# Fitting a nanobody to a greasy face of CheW

How do you cover a greasy protein surface without stranding its polar groups? This site on CheW, a chemotaxis protein from Paenibacillaceae, spreads isoleucine, valine, proline and aromatic side chains across strands and loops, mixed with glutamine, lysine and histidine. A binder must bury the first set while accommodating the second.

Target sequence: MLLEQTQFIEFQIDQERYAFYIEDVQEIIKIQVLKQFPHAIPYVKGVINLRGQIVPVVSLRGLFHYREVEPTKDTRIIFVNHNNSIIGVIVDEVQRVASFSTIQPPPEKVGDMKGSTFVGIGVAEDGLVAIIRIGQIL

Starting nanobody: QVQLQESGGGLVQPGGSLRLSCAASGSTLFFFLEGWYRQPPGKQREWVATIFFFFMTFYADSVKGRFAISRDNAKNTVYLQMNDLKPEDTAVYYCNAVFFEEESWGQGTQVTVSS

Backbone model:
Amino acid sequence: MLLEQTQFIEFQIDQERYAFYIEDVQEIIKIQVLKQFPHAIPYVKGVINLRGQIVPVVSLRGLFHYREVEPTKDTRIIFVNHNNSIIGVIVDEVQRVASFSTIQPPPEKVGDMKGSTFVGIGVAEDGLVAIIRIGQIL
Amino acid sequence: QVQLQESGGGLVQPGGSLRLSCAASGSTLFFFLEGWYRQPPGKQREWVATIFFFFMTFYADSVKGRFAISRDNAKNTVYLQMNDLKPEDTAVYYCNAVFFEEESWGQGTQVTVSS
Repeated sequence: MLLEQTQFIEFQIDQERYAFYIEDVQEIIKIQVLKQFPHAIPYVKGVINLRGQIVPVVSLRGLFHYREVEPTKDTRIIFVNHNNSIIGVIVDEVQRVASFSTIQPPPEKVGDMKGSTFVGIGVAEDGLVAIIRIGQIL
Repeated sequence: QVQLQESGGGLVQPGGSLRLSCAASGSTLFFFLEGWYRQPPGKQREWVATIFFFFMTFYADSVKGRFAISRDNAKNTVYLQMNDLKPEDTAVYYCNAVFFEEESWGQGTQVTVSS
């Protein structure tokens, strides 16, 4: 029996493991200098010119209410699709393409966030991964 | 030059609702950020809500679940629907619009929630 494996892009925020569906991800780049705004709130990092298209960039740390940190060499921008728009999401590090043998319903709470923020919990050999879609966070 | 004009403020009882409007004029530029700030009596201006890139909305914790920001693209108008109002929401409310380094502020509209 052939089983199609759903694949994910696994990443980290503050050493916690998260994933986007690979089908939602357009591309991943190293952090770049962003056009910033006056009085930017913590979640809003600016806009970036991605091959002629202006794309908004947000901080996933900010959206998840983590403390903001300075970018490192591991910091990445994940460009995700949402309702025919592309959004850049800053994360601490991108780990791997992953598959999960089991995806469980989210618990009532994941860290400091409601479980309804998450699509599910991916079960891997070495731990648990919170699966998200950008539309459930925005 | 962009000009912003707030309206919709007034006196309301606790638990009541108001909708603020911020109309932009004199510009065809879109804004990356549009938002609401407020200045309570004797305090500094504080952030209330933001709409980023026409659709992404963010709220201060004190208003989350009670206030909703939206915009009407055809009218270049941003709204703040304020529900379940409390005395601590009493303030002058200012709208703000940002395009890169350019920032515009309205003159403010008073909201008073009687205790």

Numbering runs sequentially along each chain, without an antibody scheme. Every structure and binding effect here is inferred by computation, not observed. Each round edits the nanobody and is compared with the working design, the best so far.

## Round 1

The binder's Phe32, in CDR1, lies against target Phe37, Val47 and Ile54, while its Glu103, in CDR3, touches Pro38 and hydrogen-bonds to His39. How would you describe the impact of Phe32→Met and Glu103→Arg on binding?

Result: Negative, the prediction says. No reliable pose emerges. Losing the ring or reversing the charge could each be responsible.

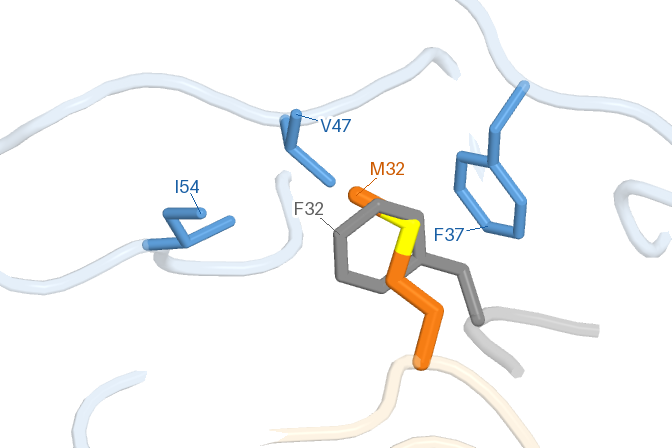
Phe32→Met beside target Phe37, Val47 and Ile54, with the old side chain gray, the new one orange and target residues blue. These views use one predicted model apiece and draw its polar contacts as dashes; the text follows the consensus of the predictions, so the two can differ.

## Round 2

In CDR2, Phe52 covers target Phe37, Val44, Pro56 and Val58, and Phe58 covers target Ile41, Tyr43, Val44 and Leu63. Briefly: Phe52→Asn with Phe58→Val, and binding?

Result: Predicted to impair it. The complex cannot be placed with confidence, plausibly because a polar amide and a short branch cover less hydrophobic surface than two rings.

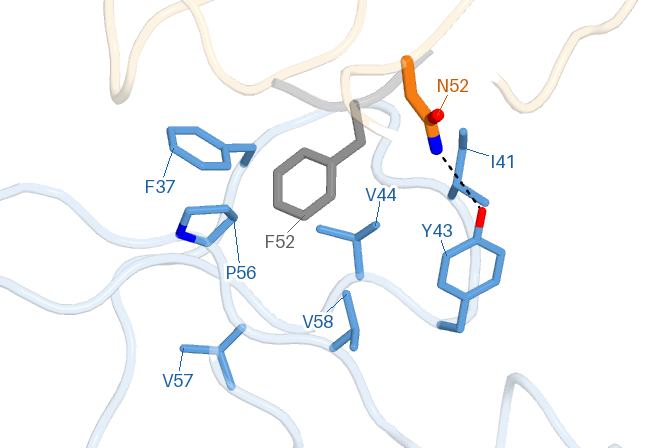
Phe52→Asn near target Phe37, Val44, Pro56 and Val58.

## Round 3

Say we engineer Phe53→Tyr and Phe58→Leu into CDR2. Phe53 rests on target Val47, Ile54 and Pro56, and Phe58 on the patch around target Tyr43. Gain, loss, or no real change?

Result: A predicted loss. With no dependable pose, we cannot tell whether the added hydroxyl or the missing ring is to blame.

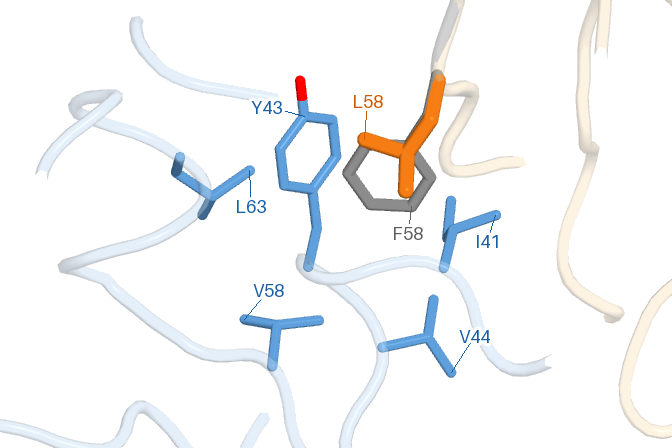
Phe58→Leu laid onto the earlier pose, near target Ile41, Tyr43 and Val44.

## Round 4

In CDR1, Phe30 has no steady contact, while Leu33 meets target Phe37 and Val44. What impact would you expect from Phe30→Ser and Leu33→Ala?

Result: Positive, by prediction, and this becomes the working design. Ser30 stays clear and Ala33 only grazes target Phe37. Binder Phe52 trades target Pro56 and Val58 for His39 and Ile41, binder Trp47 reaches Ala40, and binder Glu103 loses its hydrogen bond. Less bulk may let the target's loop settle differently, though neither edit is tested alone.

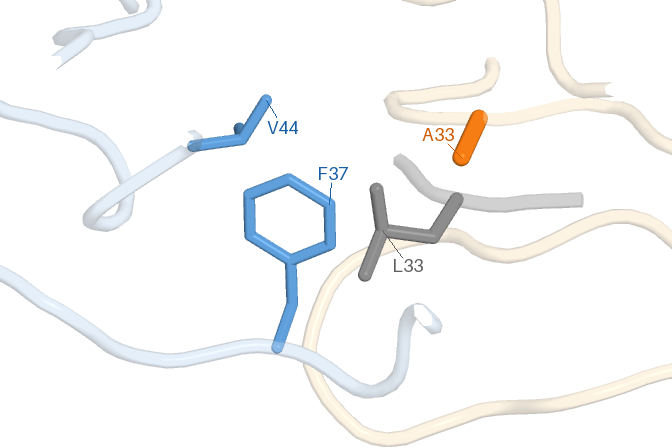
Leu33→Ala beside target Phe37 and Val44.

## Round 5

Binder Phe32 still touches target Phe37, Val47 and Ile54, and Met56 in CDR2 spans target Pro56, Val58, Ile87 and Leu138. Binder Phe54 and Glu102 lack steady contacts. Briefly: Phe32→Val, Phe54→Asn, Met56→Ala and Glu102→Ser, and binding?

Result: Predicted to improve it greatly, and all four carry forward. The pose shifts. Asn54 hydrogen-bonds to the target's Ile86 backbone, Val32 keeps Phe37, Ala56 keeps Pro56 and Ile87, and Ser102 brushes Pro38. Binder Phe52 now reaches Val47 and Pro56. Smaller side chains and a polar anchor probably seat the binder better, but the credit belongs to the set.

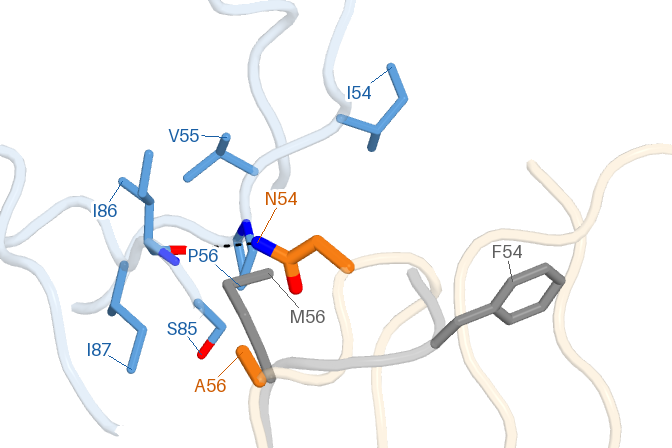
Met56→Ala and Phe54→Asn near target Pro56, Ile86 and Ile87, with the old binder laid onto the new pose.

## Round 6

Suppose we introduce Asn54→Phe, Phe55→Trp, Tyr59→Ala and Ser102→Arg. Asn54 holds the target's Ile86 backbone, and the others skim target Ser85, Tyr43 and Pro38, respectively. Gain, loss, or no real change?

Result: A large predicted loss, with no trustworthy pose. A phenyl ring cannot replace the amide's hydrogen bond, and the added bulk may crowd the interface.

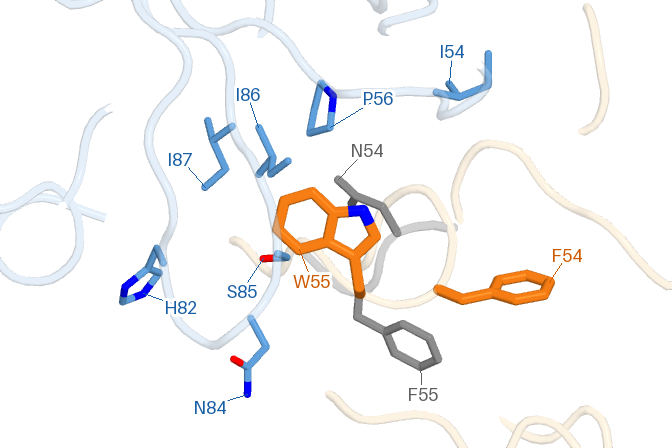
Asn54→Phe and Phe55→Trp laid onto the earlier pose, near target Ser85, Ile86 and Ile87.

## Round 7

In CDR3, Val98 sits on target Phe37 and Pro38, and Phe100 on target Lys35 and Val47. How would you describe the impact of Val98→Ile and Phe100→Pro?

Result: Negative, most likely. Ile98 keeps the same partners, but Pro100 hardly reaches Lys35, and binder Phe52 loses target Ile41. New contacts with target His39 apparently do not compensate. Proline probably lacks the reach to lie along the lysine's hydrocarbon stem.

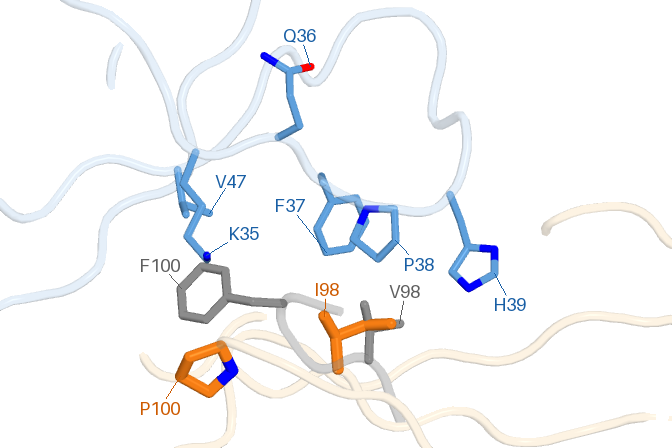
Phe100→Pro and Val98→Ile near target Lys35, Phe37 and Pro38.

## Round 8

Binder Phe58 now bridges target Tyr43, Pro56, Val58, Ile87 and Leu138, while Val98 remains on target Phe37 and Pro38. Briefly: Phe58→Pro with Val98→Ile, and binding?

Result: Predicted to impair it severely. No convincing pose forms. Ile98 kept its contacts last round, so suspicion falls on proline, which removes a broad ring and constrains the backbone.

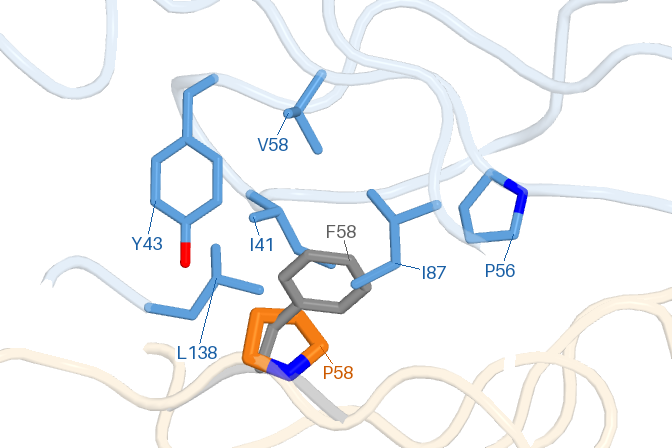
Phe58→Pro laid onto the earlier pose, among target Tyr43, Pro56, Val58, Ile87 and Leu138.

## Round 9

Say we make Thr50→Ala, Asn54→Ser, Phe100→Trp and Ser102→Lys. Thr50 touches target Ile41, Asn54 bonds to the Ile86 backbone, Phe100 meets Lys35 and Val47, and Ser102 brushes Pro38. Gain, loss, or no real change?

Result: A large predicted loss. Ala50 keeps Ile41, Trp100 adds target Ile54, and Lys102 finds no steady partner. Ser54 makes only glancing contacts and loses the hydrogen bond, a likely cause, though not an isolated one.

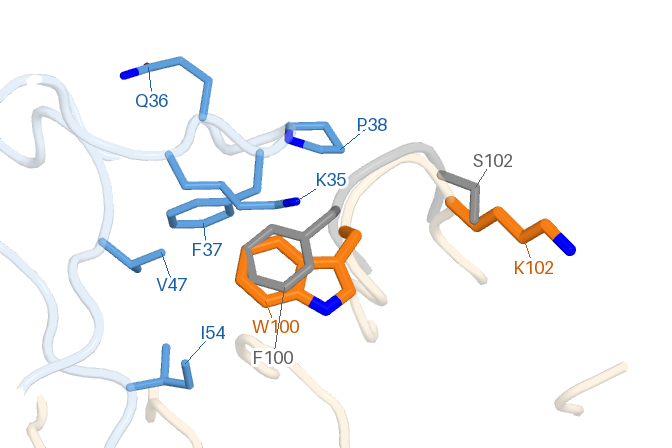
Phe100→Trp and Ser102→Lys near target Lys35, Pro38, Val47 and Ile54.

## Round 10

Binder Phe52 lies on target Phe37, Ile41, Val47 and Pro56, and Phe58 on the Tyr43 to Leu138 patch. Binder Val98 and Phe100 cover target Phe37, Pro38, Lys35 and Val47. What impact would Phe52→Ile, Phe58→Tyr, Val98→Ile and Phe100→Thr have?

Result: Strongly negative, by prediction. The pose becomes uncertain. Two rings vanish and a third gains a hydroxyl, which together may spoil the hydrophobic fit.

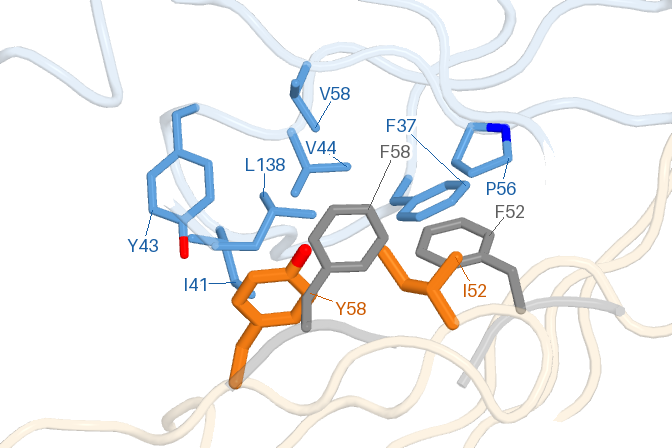
Phe52→Ile and Phe58→Tyr near target Phe37, Ile41, Tyr43 and Pro56.

## Round 11

Binder Phe58 still spans target Tyr43, Pro56, Val58, Ile87 and Leu138, and Ser102 skims target Pro38. Briefly: Phe58→Leu with Ser102→Glu, and binding?

Result: Predicted to impair it. Glu102 only skims Pro38 too. Leu58 keeps Tyr43 and Leu138 and picks up Ile41, but gives up target Pro56, Val58 and Ile87. Leucine seems greasy enough but too small to bridge the patch.

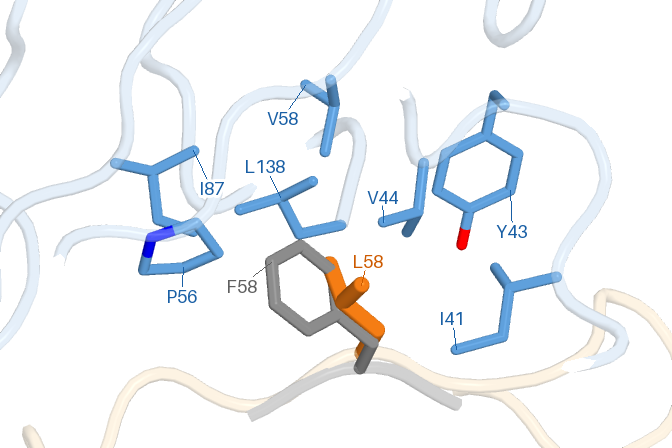
Phe58→Leu among target Ile41, Tyr43, Pro56, Val58, Ile87 and Leu138.

## Round 12

Suppose we introduce Phe53→Asn and Phe100→Tyr. Phe53 by now has no steady contact, while Phe100 rests on target Lys35 and Val47. Gain, loss, or no real change?

Result: A predicted gain, and both edits join the working design. Asn53 nestles against target Ile54, Tyr100 keeps Lys35 but releases Val47, and binder Asn54 adds a hydrogen bond to target Gln53. Shedding an idle ring may help CDR2 settle, although tyrosine could contribute too.

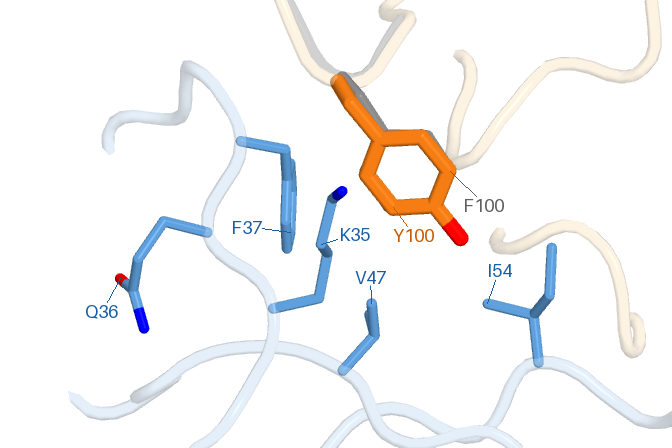
Phe100→Tyr near target Lys35, Phe37 and Val47.

## Round 13

Binder Asn54 bonds to both target Gln53 and the Ile86 backbone, and Tyr100 lies along target Lys35. How would you describe the impact of Asn54→Leu and Tyr100→His?

Result: Strongly negative, most likely. Leu54 has no steady contact and His100 scarcely meets Lys35. Binder Asn53 finds the target's Ile54 backbone, seemingly too little to offset the lost bonds. Leucine has roughly asparagine's shape but none of its polar atoms.

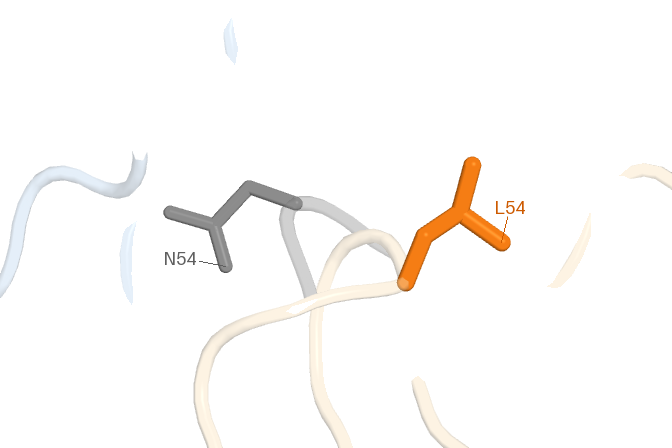
Asn54→Leu with the old binder laid onto the new pose, where no target residue is close enough to be drawn.

## Round 14

Binder Phe52 covers target Phe37, Ile41, Val47 and Pro56, and Val98 touches target Phe37 and Pro38. Briefly: Phe52→Tyr with Val98→Pro, and binding?

Result: Predicted to impair it severely. The nanobody adopts a different pose, with Tyr52 bonding to the backbone of target Gln104 and Ile121, and Pro98 beside target Arg17, Leu128 and Val129. The original site may reject a buried hydroxyl, or proline may distort CDR3.

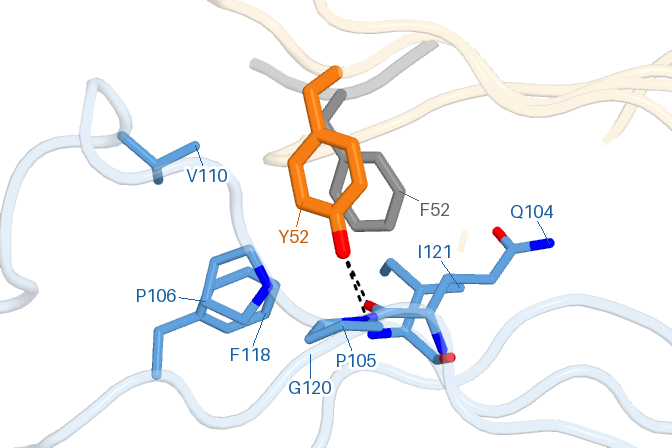
Phe52→Tyr near target Gln104, Pro106, Phe118 and Ile121, with the old binder laid onto the new pose.

## Round 15

Say we engineer in Phe52→Thr and Asn54→Val, replacing the ring between target Phe37 and Pro56 and the amide bonded to target Gln53 and Ile86. Gain, loss, or no real change?

Result: A large predicted loss. The pose shifts, and Thr52 merely grazes target Val44 and Pro56. Val54 meets target Pro56, Ser85 and Ile87, but these contacts apparently cannot replace the missing ring and hydrogen bonds.

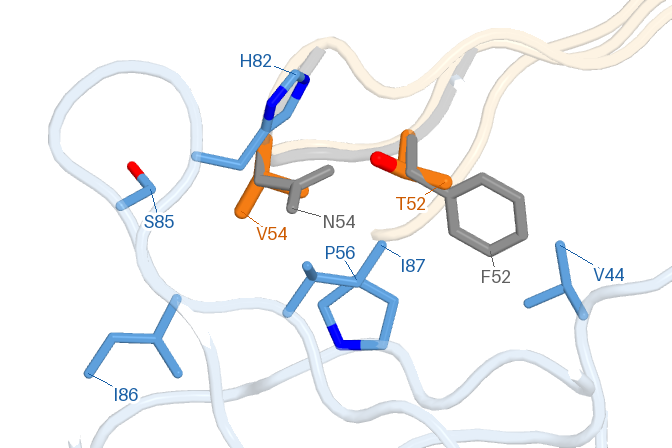
Asn54→Val and Phe52→Thr near target Val44, Pro56, Ser85 and Ile87, with the old binder laid onto the new pose.

## What this target wants

The best design is that of round 12, which also carries the edits of rounds 4 and 5. It is predicted to bind far better than the start, with a confidently modelled interface.

Final nanobody: QVQLQESGGGLVQPGGSLRLSCAASGSTLSFVAEGWYRQPPGKQREWVATIFNNFATFYADSVKGRFAISRDNAKNTVYLQMNDLKPEDTAVYYCNAVFYESESWGQGTQVTVSS

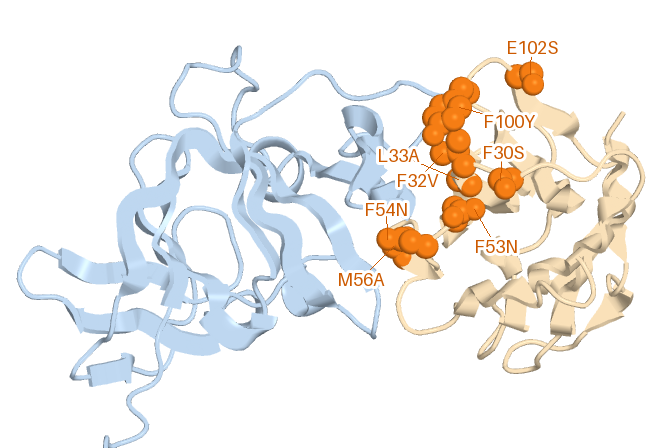
The final complex, with the target pale blue, the binder pale orange and side chains that differ from the start as orange spheres.

The predictions favor two phenylalanines in CDR2: Phe52 over target Phe37, Ile41, Val47 and Pro56, and Phe58 across target Tyr43, Pro56, Val58, Ile87 and Leu138. They also favor asparagine at binder position 54, bonding to target Gln53 and the Ile86 backbone. Every variant that replaces one of these three fares worse, though always alongside other edits.

Around that core, the predictions favor modest side chains at binder positions 32, 33, 53 and 56, valine at 98 against target Phe37 and Pro38, and tyrosine at 100 along target Lys35. The binder's Tyr37, Trp47 and Thr50 support the target loop at Ala40 and Ile41, and its Lys64 meets target Leu138.

They disfavor shrinking or hydroxylating the two central rings, removing the amide at 54, and placing proline at 58, 98 or 100. Even on this greasy face, the modelled binder does better with a few well-placed rings and a polar anchor than with a crowd of phenylalanines.